How does a binder grip a surface that mixes charged side chains, exposed backbone and a little hydrophobic area? Each polar group it buries gives up water and needs a new partner, while the nonpolar patches need a close fit. This is the problem posed by a site on a probable deoxyuridine 5'-triphosphate nucleotidohydrolase, and the binder is a nanobody.

Target sequence: MRGSALLNRGEIKKLVEEEGLIMGYIDLETQLQPAGFDLSLAEVHEYLDAGSVDFSNAERRLPRTRPLQPDGEGWYRLPRGCYLIVYNEAVRIPLDLVAIARSRSTILRCGASIGTAVWDPGYEGRSSSLLVVHNPRGIRLRRNARVTQLLFLRVRGVEEGYRGAYQRERLEG

Starting nanobody: QLQLVESGGGLVQAGGSMRLSCAASRNIAQIKVGWHRQAPGKQRELVAKIVAKKTTYADSVKGRFTISRDNTKNTVYLQMNSLKVEDTAVYYCAAYDYHEEETYWGQGTQVTVSS

Backbone model:
Amino acid sequence: MRGSALLNRGEIKKLVEEEGLIMGYIDLETQLQPAGFDLSLAEVHEYLDAGSVDFSNAERRLPRTRPLQPDGEGWYRLPRGCYLIVYNEAVRIPLDLVAIARSRSTILRCGASIGTAVWDPGYEGRSSSLLVVHNPRGIRLRRNARVTQLLFLRVRGVEEGYRGAYQRERLEG
Amino acid sequence: QLQLVESGGGLVQAGGSMRLSCAASRNIAQIKVGWHRQAPGKQRELVAKIVAKKTTYADSVKGRFTISRDNTKNTVYLQMNSLKVEDTAVYYCAAYDYHEEETYWGQGTQVTVSS
């Protein structure tokens, strides 16, 4: 057996160093976990309007967002509500992997949650996720805080990779 | 701000070799780096790029050019072998900083291949 279905620390580290699985991280050894990688917070945005979602994506509309500003020491003070968060890291998912994620336990213990989609084989981009602050007292998050743990699962070779609307998002200016 | 300084260009006879260097002002280990070139009257084109250890080359230079880097010296290299007159161009070092979402360019170095 050439490895488990879920990549461990060493396998992730090798792909980062050799293939650029994850780029733009703050500190590799701190962000590597036994079977995952902690993504770090770059930006927090507030939602400005509604979006729409349909079956074919013909009527898909993303809400507009506005970046919030941290204080002079890099802290966001976030009241209860929904936010779009953007990670520092860009990811490059090869055709034989898929990724999923979960909030770090500290986020959950602070009364917030992070909702993520699947990172499909072939996806490359600097991703975003939904932050929901449930705690009526809010939460404080600092720029570069480790907030989400990314997990990588093996799949048999996918012949056609991700071709969705978010391919290469936030990779070029 | 990231600054890039190229060196190593000049005049070389067809069939010869030349090595270009690009010194970066800070750590480049996690940055997309590469070389582009612009021949007279032509658009700038990608020659080679490196992301982590993975390299990509334009078809016109595959097998003749090699991109590499030394992260301890914050330096990117382009080894050019079997040079052709068609390789004559100004060569630019480029780097993309994920945090600033911006591409930084060097000033360029002239490579002239004579027949």

All structures and binding outcomes here are computed, and none is measured. Each round edits the incumbent, the best design so far. Residues belong to the binder unless marked as the target's, and numbering runs sequentially along each chain, not by an antibody scheme.

## Round 1: Lys53 and Lys54

Problem: In CDR2, Lys53 rests against target Glu18, their backbones hydrogen-bonded, and Lys54 sits near the like charge of target Arg92. What do K53H and K54R do?

Solution: The variant ranks about level, so the incumbent stays. His53 keeps the same contacts, plausibly because a backbone bond needs no particular side chain. Arg54 bonds to the backbone of target Glu19 and touches target Arg92, but the charge conflict remains.

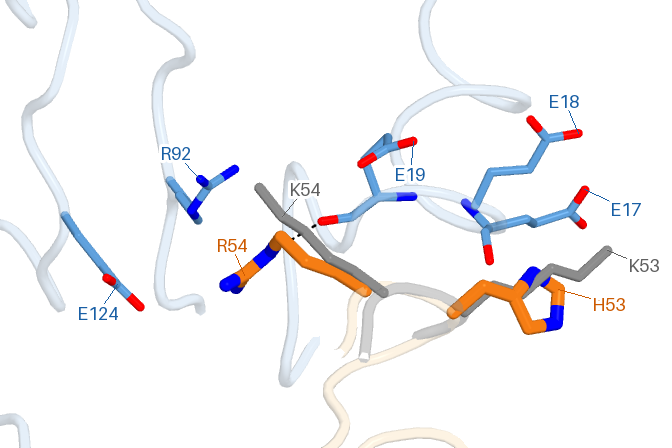
K53H and K54R near target Glu18, Glu19 and Arg92, with old side chains gray, new ones orange and target residues blue. The close-ups each come from a single predicted structure, whose polar contacts are dashed; the text goes by what most predictions agree on, which may be fewer bonds.

## Round 2: Ala29 and Ile31

Problem: Ala29 and Ile31 in CDR1 only graze target Met23. How do A29Q and I31F fare?

Solution: The pair comes out ahead in the prediction and is carried forward. Both new residues still graze target Met23, and Gln29 also brushes target Tyr25. Elsewhere, Glu101 settles against target Arg126 and escapes the like charge of target Glu43, while His99 loses a bond to the backbone of target Gly24. The benefit may be indirect, through loop positioning.

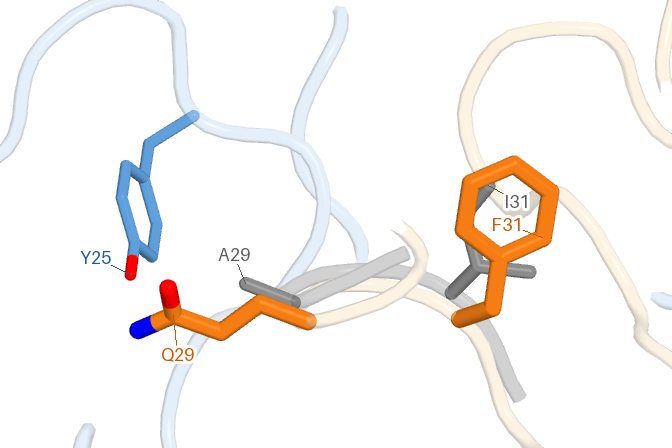
A29Q and I31F beside target Tyr25.

## Round 3: His99

Problem: His99 in CDR3 lies against target Asn88 and hydrogen-bonds to it. What follows from H99Y?

Solution: The design ranks lower, and histidine stays. Tyr99 touches target Asn88 without the hydrogen bond, and Glu101 loses contact with target Arg170. The larger ring probably places its polar group poorly.

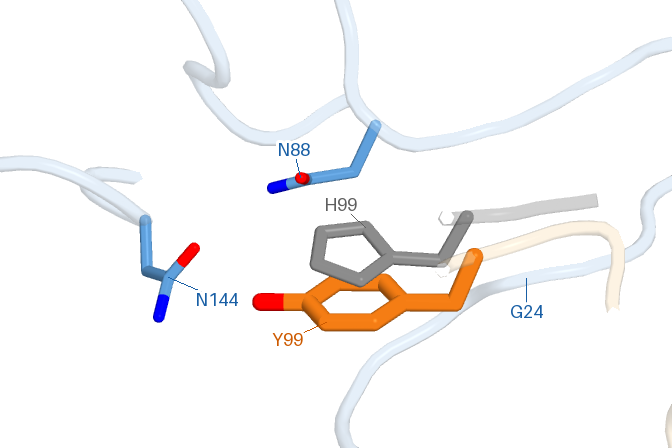
H99Y with target Gly24, Asn88 and Asn144.

## Round 4: Tyr98

Problem: Tyr98 in CDR3 nestles against target Met23, Ala90 and Leu171. How does Y98R compare?

Solution: It is strongly disfavored by the calculation and dropped. No reliable bound arrangement emerges, so new contacts cannot be read. A flexible, charged side chain is probably a poor replacement for a ring on this nonpolar patch.

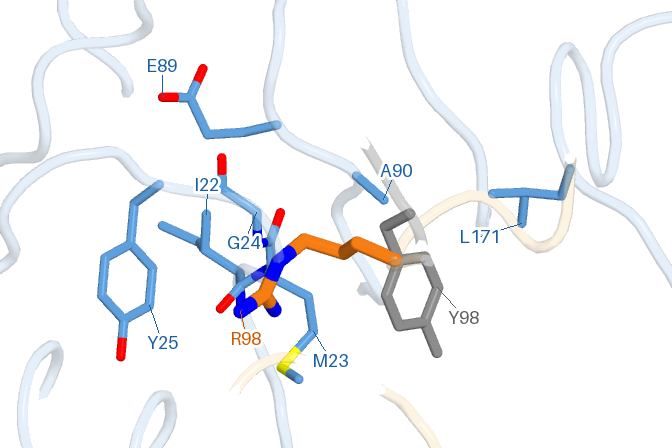
Y98R overlaid on the earlier pose, near target Met23, Ala90 and Leu171.

## Round 5: His99

Problem: His99 still touches and hydrogen-bonds to target Asn88. What happens with H99N?

Solution: This variant ranks higher and becomes the incumbent. Asn99 lies against target Gly24 and bonds to the backbones of target Gly24 and Asn88, while its own backbone bonds to target Arg126. The compact amide seems to suit this exposed backbone, even though Glu101 loses its packing against target Arg126.

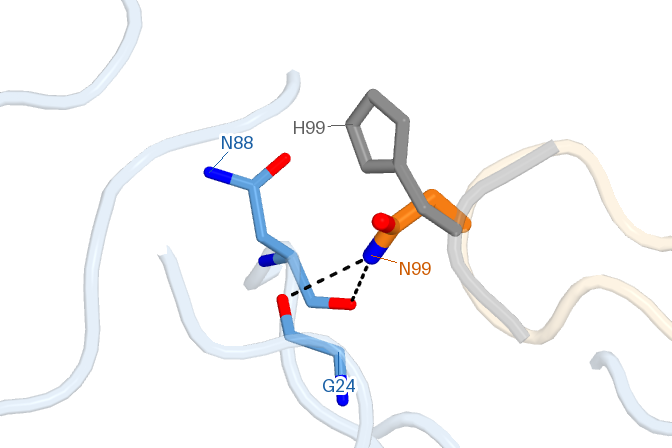
H99N with target Gly24 and Asn88.

## Round 6: Val51 and Ala52

Problem: In CDR2, Val51 presses against target Met23 and Arg92, while Ala52 skims target Val16 through Gly20 and Met23. What do V51L and A52L bring?

Solution: They fall far behind in the prediction and are discarded, with no dependable pose. Added bulk may crowd the interface, though this round cannot separate the edits.

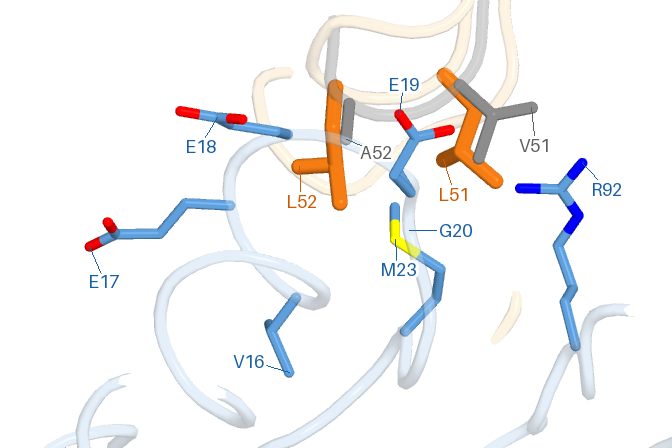
V51L and A52L overlaid on the earlier pose, near target Val16 through Gly20, Met23 and Arg92.

## Round 7: Thr103

Problem: Thr103 in CDR3 makes no lasting contact with the target. What is the effect of T103I?

Solution: The calculation favors it, and it joins the incumbent. Ile103 has no steady contact either, although Glu101 regains its packing against target Arg126. The edited residue's own contacts do not explain the gain.

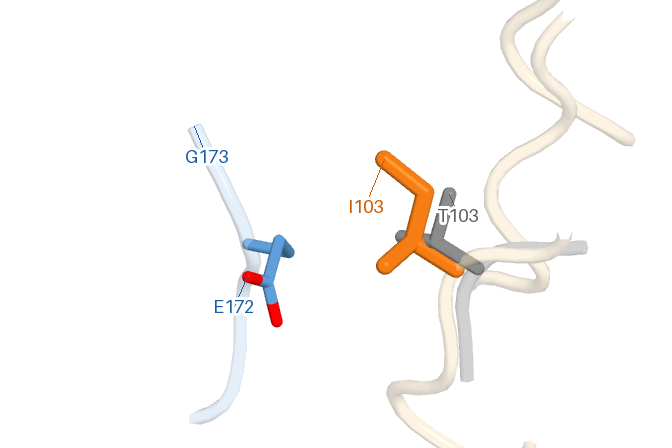
T103I with target Glu172 and Gly173.

## Round 8: Gln29

Problem: Gln29 lightly brushes target Met23 and Tyr25. Where does the reversal Q29A rank?

Solution: The prediction is essentially unchanged, and Gln29 stays. Ala29 grazes only target Met23. Since glutamine appears dispensable, Phe31 is the likelier source of the gain in round 2.

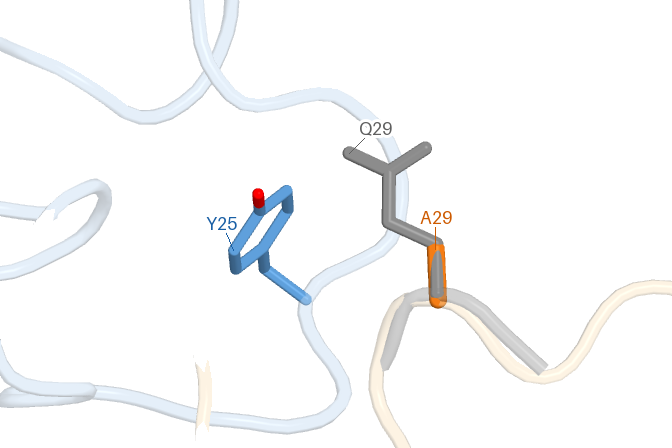
Q29A beside target Tyr25.

## Round 9: Glu101

Problem: Glu101 in CDR3 forms a salt bridge with target Arg126 and leans on both it and target Arg170. How does E101Y fare?

Solution: It comes out behind in the prediction, so glutamate remains. Tyr101 touches target Arg126 and hydrogen-bonds to target Asn88, but the salt bridge is gone. Asn99 also trades its bonds to target Asn88 and Arg126 for the backbone of target Tyr25. The new bonds apparently cannot repay these losses.

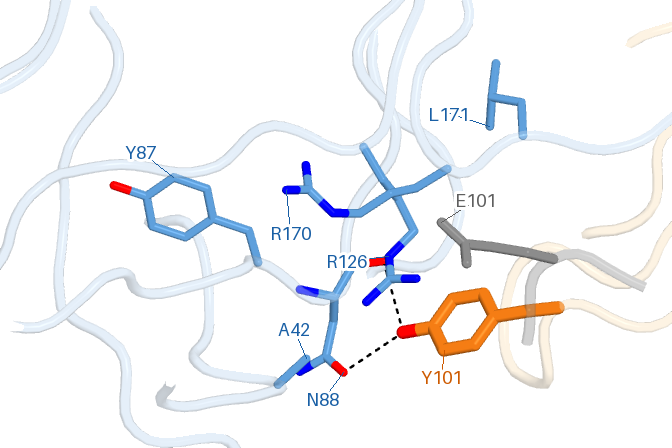
E101Y with target Asn88, Arg126 and Arg170.

## Round 10: Val51 and Tyr96

Problem: Val51 contacts target Met23 and Arg92. Tyr96 in CDR3 lies along target Leu171 and Glu172 and bonds to the backbones of target Arg170 and Glu172. What do V51K and Y96V do?

Solution: The pair ranks far lower and is set aside, its placement uncertain. Lysine may repel target Arg92, and valine lacks tyrosine's reach and hydroxyl, so either could be responsible.

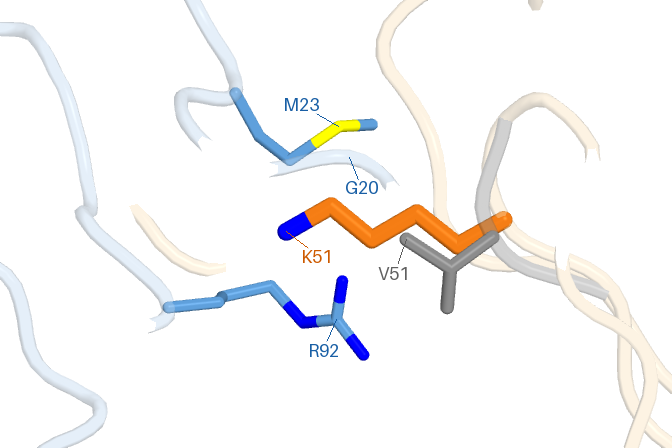
V51K overlaid on the earlier pose, near target Gly20, Met23 and Arg92.

## Round 11: Tyr98

Problem: Tyr98 now covers target Met23, Ala90, Arg92 and Leu171. What comes of Y98T?

Solution: The calculation strongly disfavors it, and tyrosine stays. No trustworthy complex emerges. Threonine is probably too short to span the patch, and the result with the longer arginine suggests that the ring itself matters.

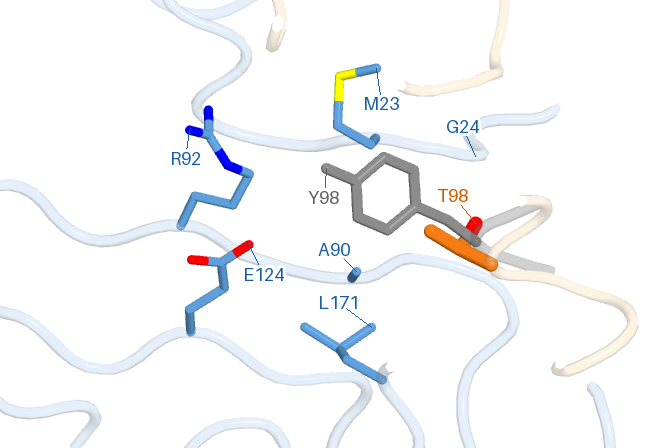
Y98T overlaid on the earlier pose, near target Met23, Ala90, Arg92 and Leu171.

## Round 12: Gln30

Problem: Gln30 in CDR1 lies against target Gly24 and Tyr25 and hydrogen-bonds to their backbones. How does Q30Y compare?

Solution: It lands far behind in the prediction and is dropped, with no convincing pose. A rigid ring likely cannot reproduce the slender amide's bonds to that backbone.

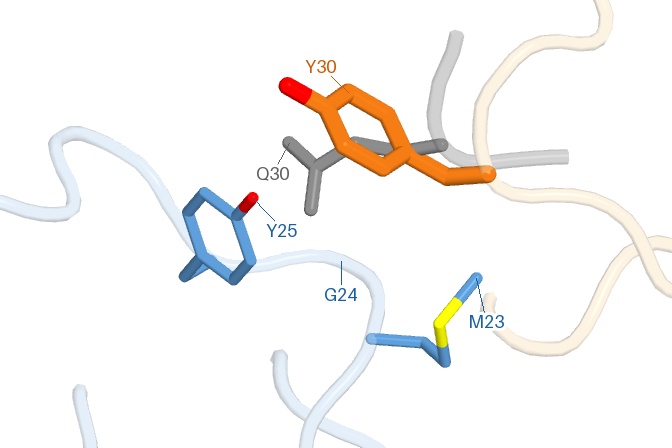
Q30Y with target Met23, Gly24 and Tyr25.

## Round 13: Val51

Problem: Val51 sits against target Met23 and Arg92. What does V51L do alone?

Solution: The variant ranks far lower, and valine stays. Leu51 keeps those neighbors, but Lys54 loses a backbone bond to target Glu18 and nears the like charge of target Arg92. Asn99's bond to target Arg126 and Glu101's packing there also vanish. The extra carbon may nudge the whole binder out of register, and could suffice to explain round 6.

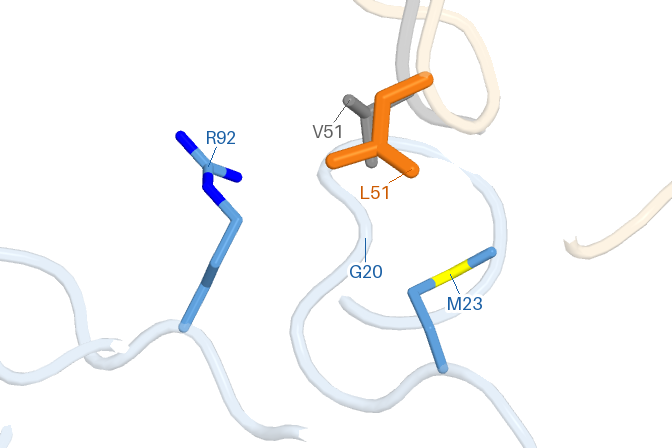
V51L with target Gly20, Met23 and Arg92.

## Round 14: Asn99 and Glu101

Problem: Asn99 hydrogen-bonds with target Gly24, Asn88 and Arg126, while Glu101 pairs with that arginine's charge. What follows from N99D and E101W?

Solution: Together they are heavily disfavored by the calculation and are not kept. The bound arrangement is unresolved. Aspartate's side chain cannot donate hydrogen bonds as the amide does, and tryptophan cannot form a salt bridge, so either or both may be at fault.

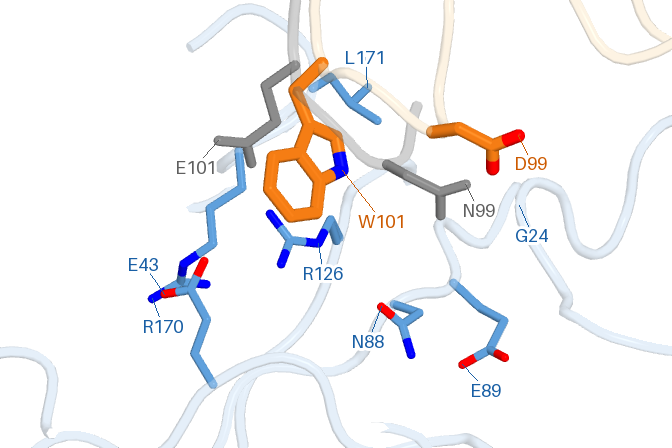
N99D and E101W with target Gly24, Asn88, Arg126 and Arg170.

## Round 15: Tyr96

Problem: Tyr96 meets target Arg170 through Glu172 by packing and by bonds to their backbone. How does Y96W fare?

Solution: It ranks far below the incumbent, which stands. The variant cannot be placed reliably. Aromatic character alone seems insufficient, perhaps because tryptophan is wider and lacks the hydroxyl.

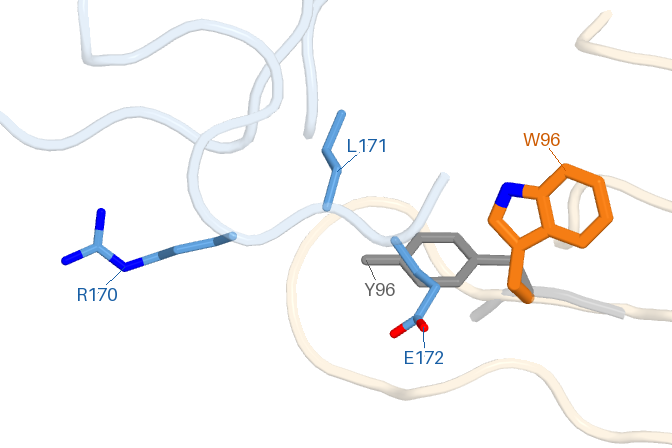
Y96W overlaid on the earlier pose, near target Arg170, Leu171 and Glu172.

## What the target asks of a binder

The best design overall carries A29Q, I31F, H99N and T103I. It ranks far above the start, with a confidently predicted interface.

Final sequence: QLQLVESGGGLVQAGGSMRLSCAASRNIQQFKVGWHRQAPGKQRELVAKIVAKKTTYADSVKGRFTISRDNTKNTVYLQMNSLKVEDTAVYYCAAYDYNEEEIYWGQGTQVTVSS

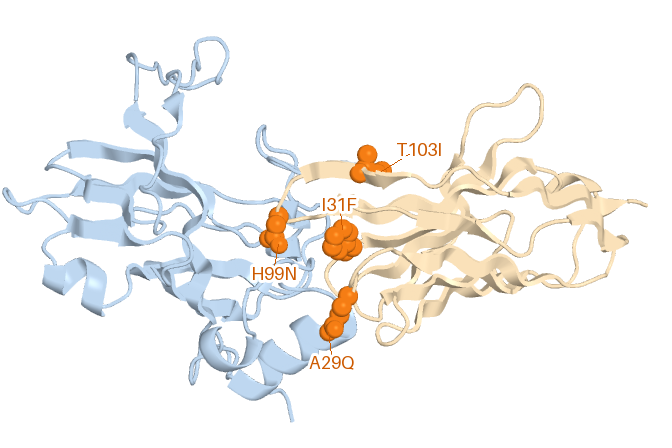
The whole final complex, with the target pale blue, the binder pale orange and side chains that differ from the start as orange spheres.

The predictions favor amides at Gln30 and Asn99 for the exposed backbone around target Gly24. They favor tyrosines at 96 and 98, the first along target Arg170 through Glu172 and the second over target Met23, Ala90 and Leu171. Position 51 does best with compact, nonpolar valine, and 101 with glutamate facing target Arg126. Lys53 and Lys54 hold target Glu18 backbone to backbone in the model, and Lys54 adds a salt bridge to target Glu19.

Hydrophobic residues at 31 and 103 appear to help despite little direct contact. At the interface itself, the calculation favors avoiding extra bulk at 30, 51 and 99, the loss of negative charge at 101, and the replacement of either tyrosine.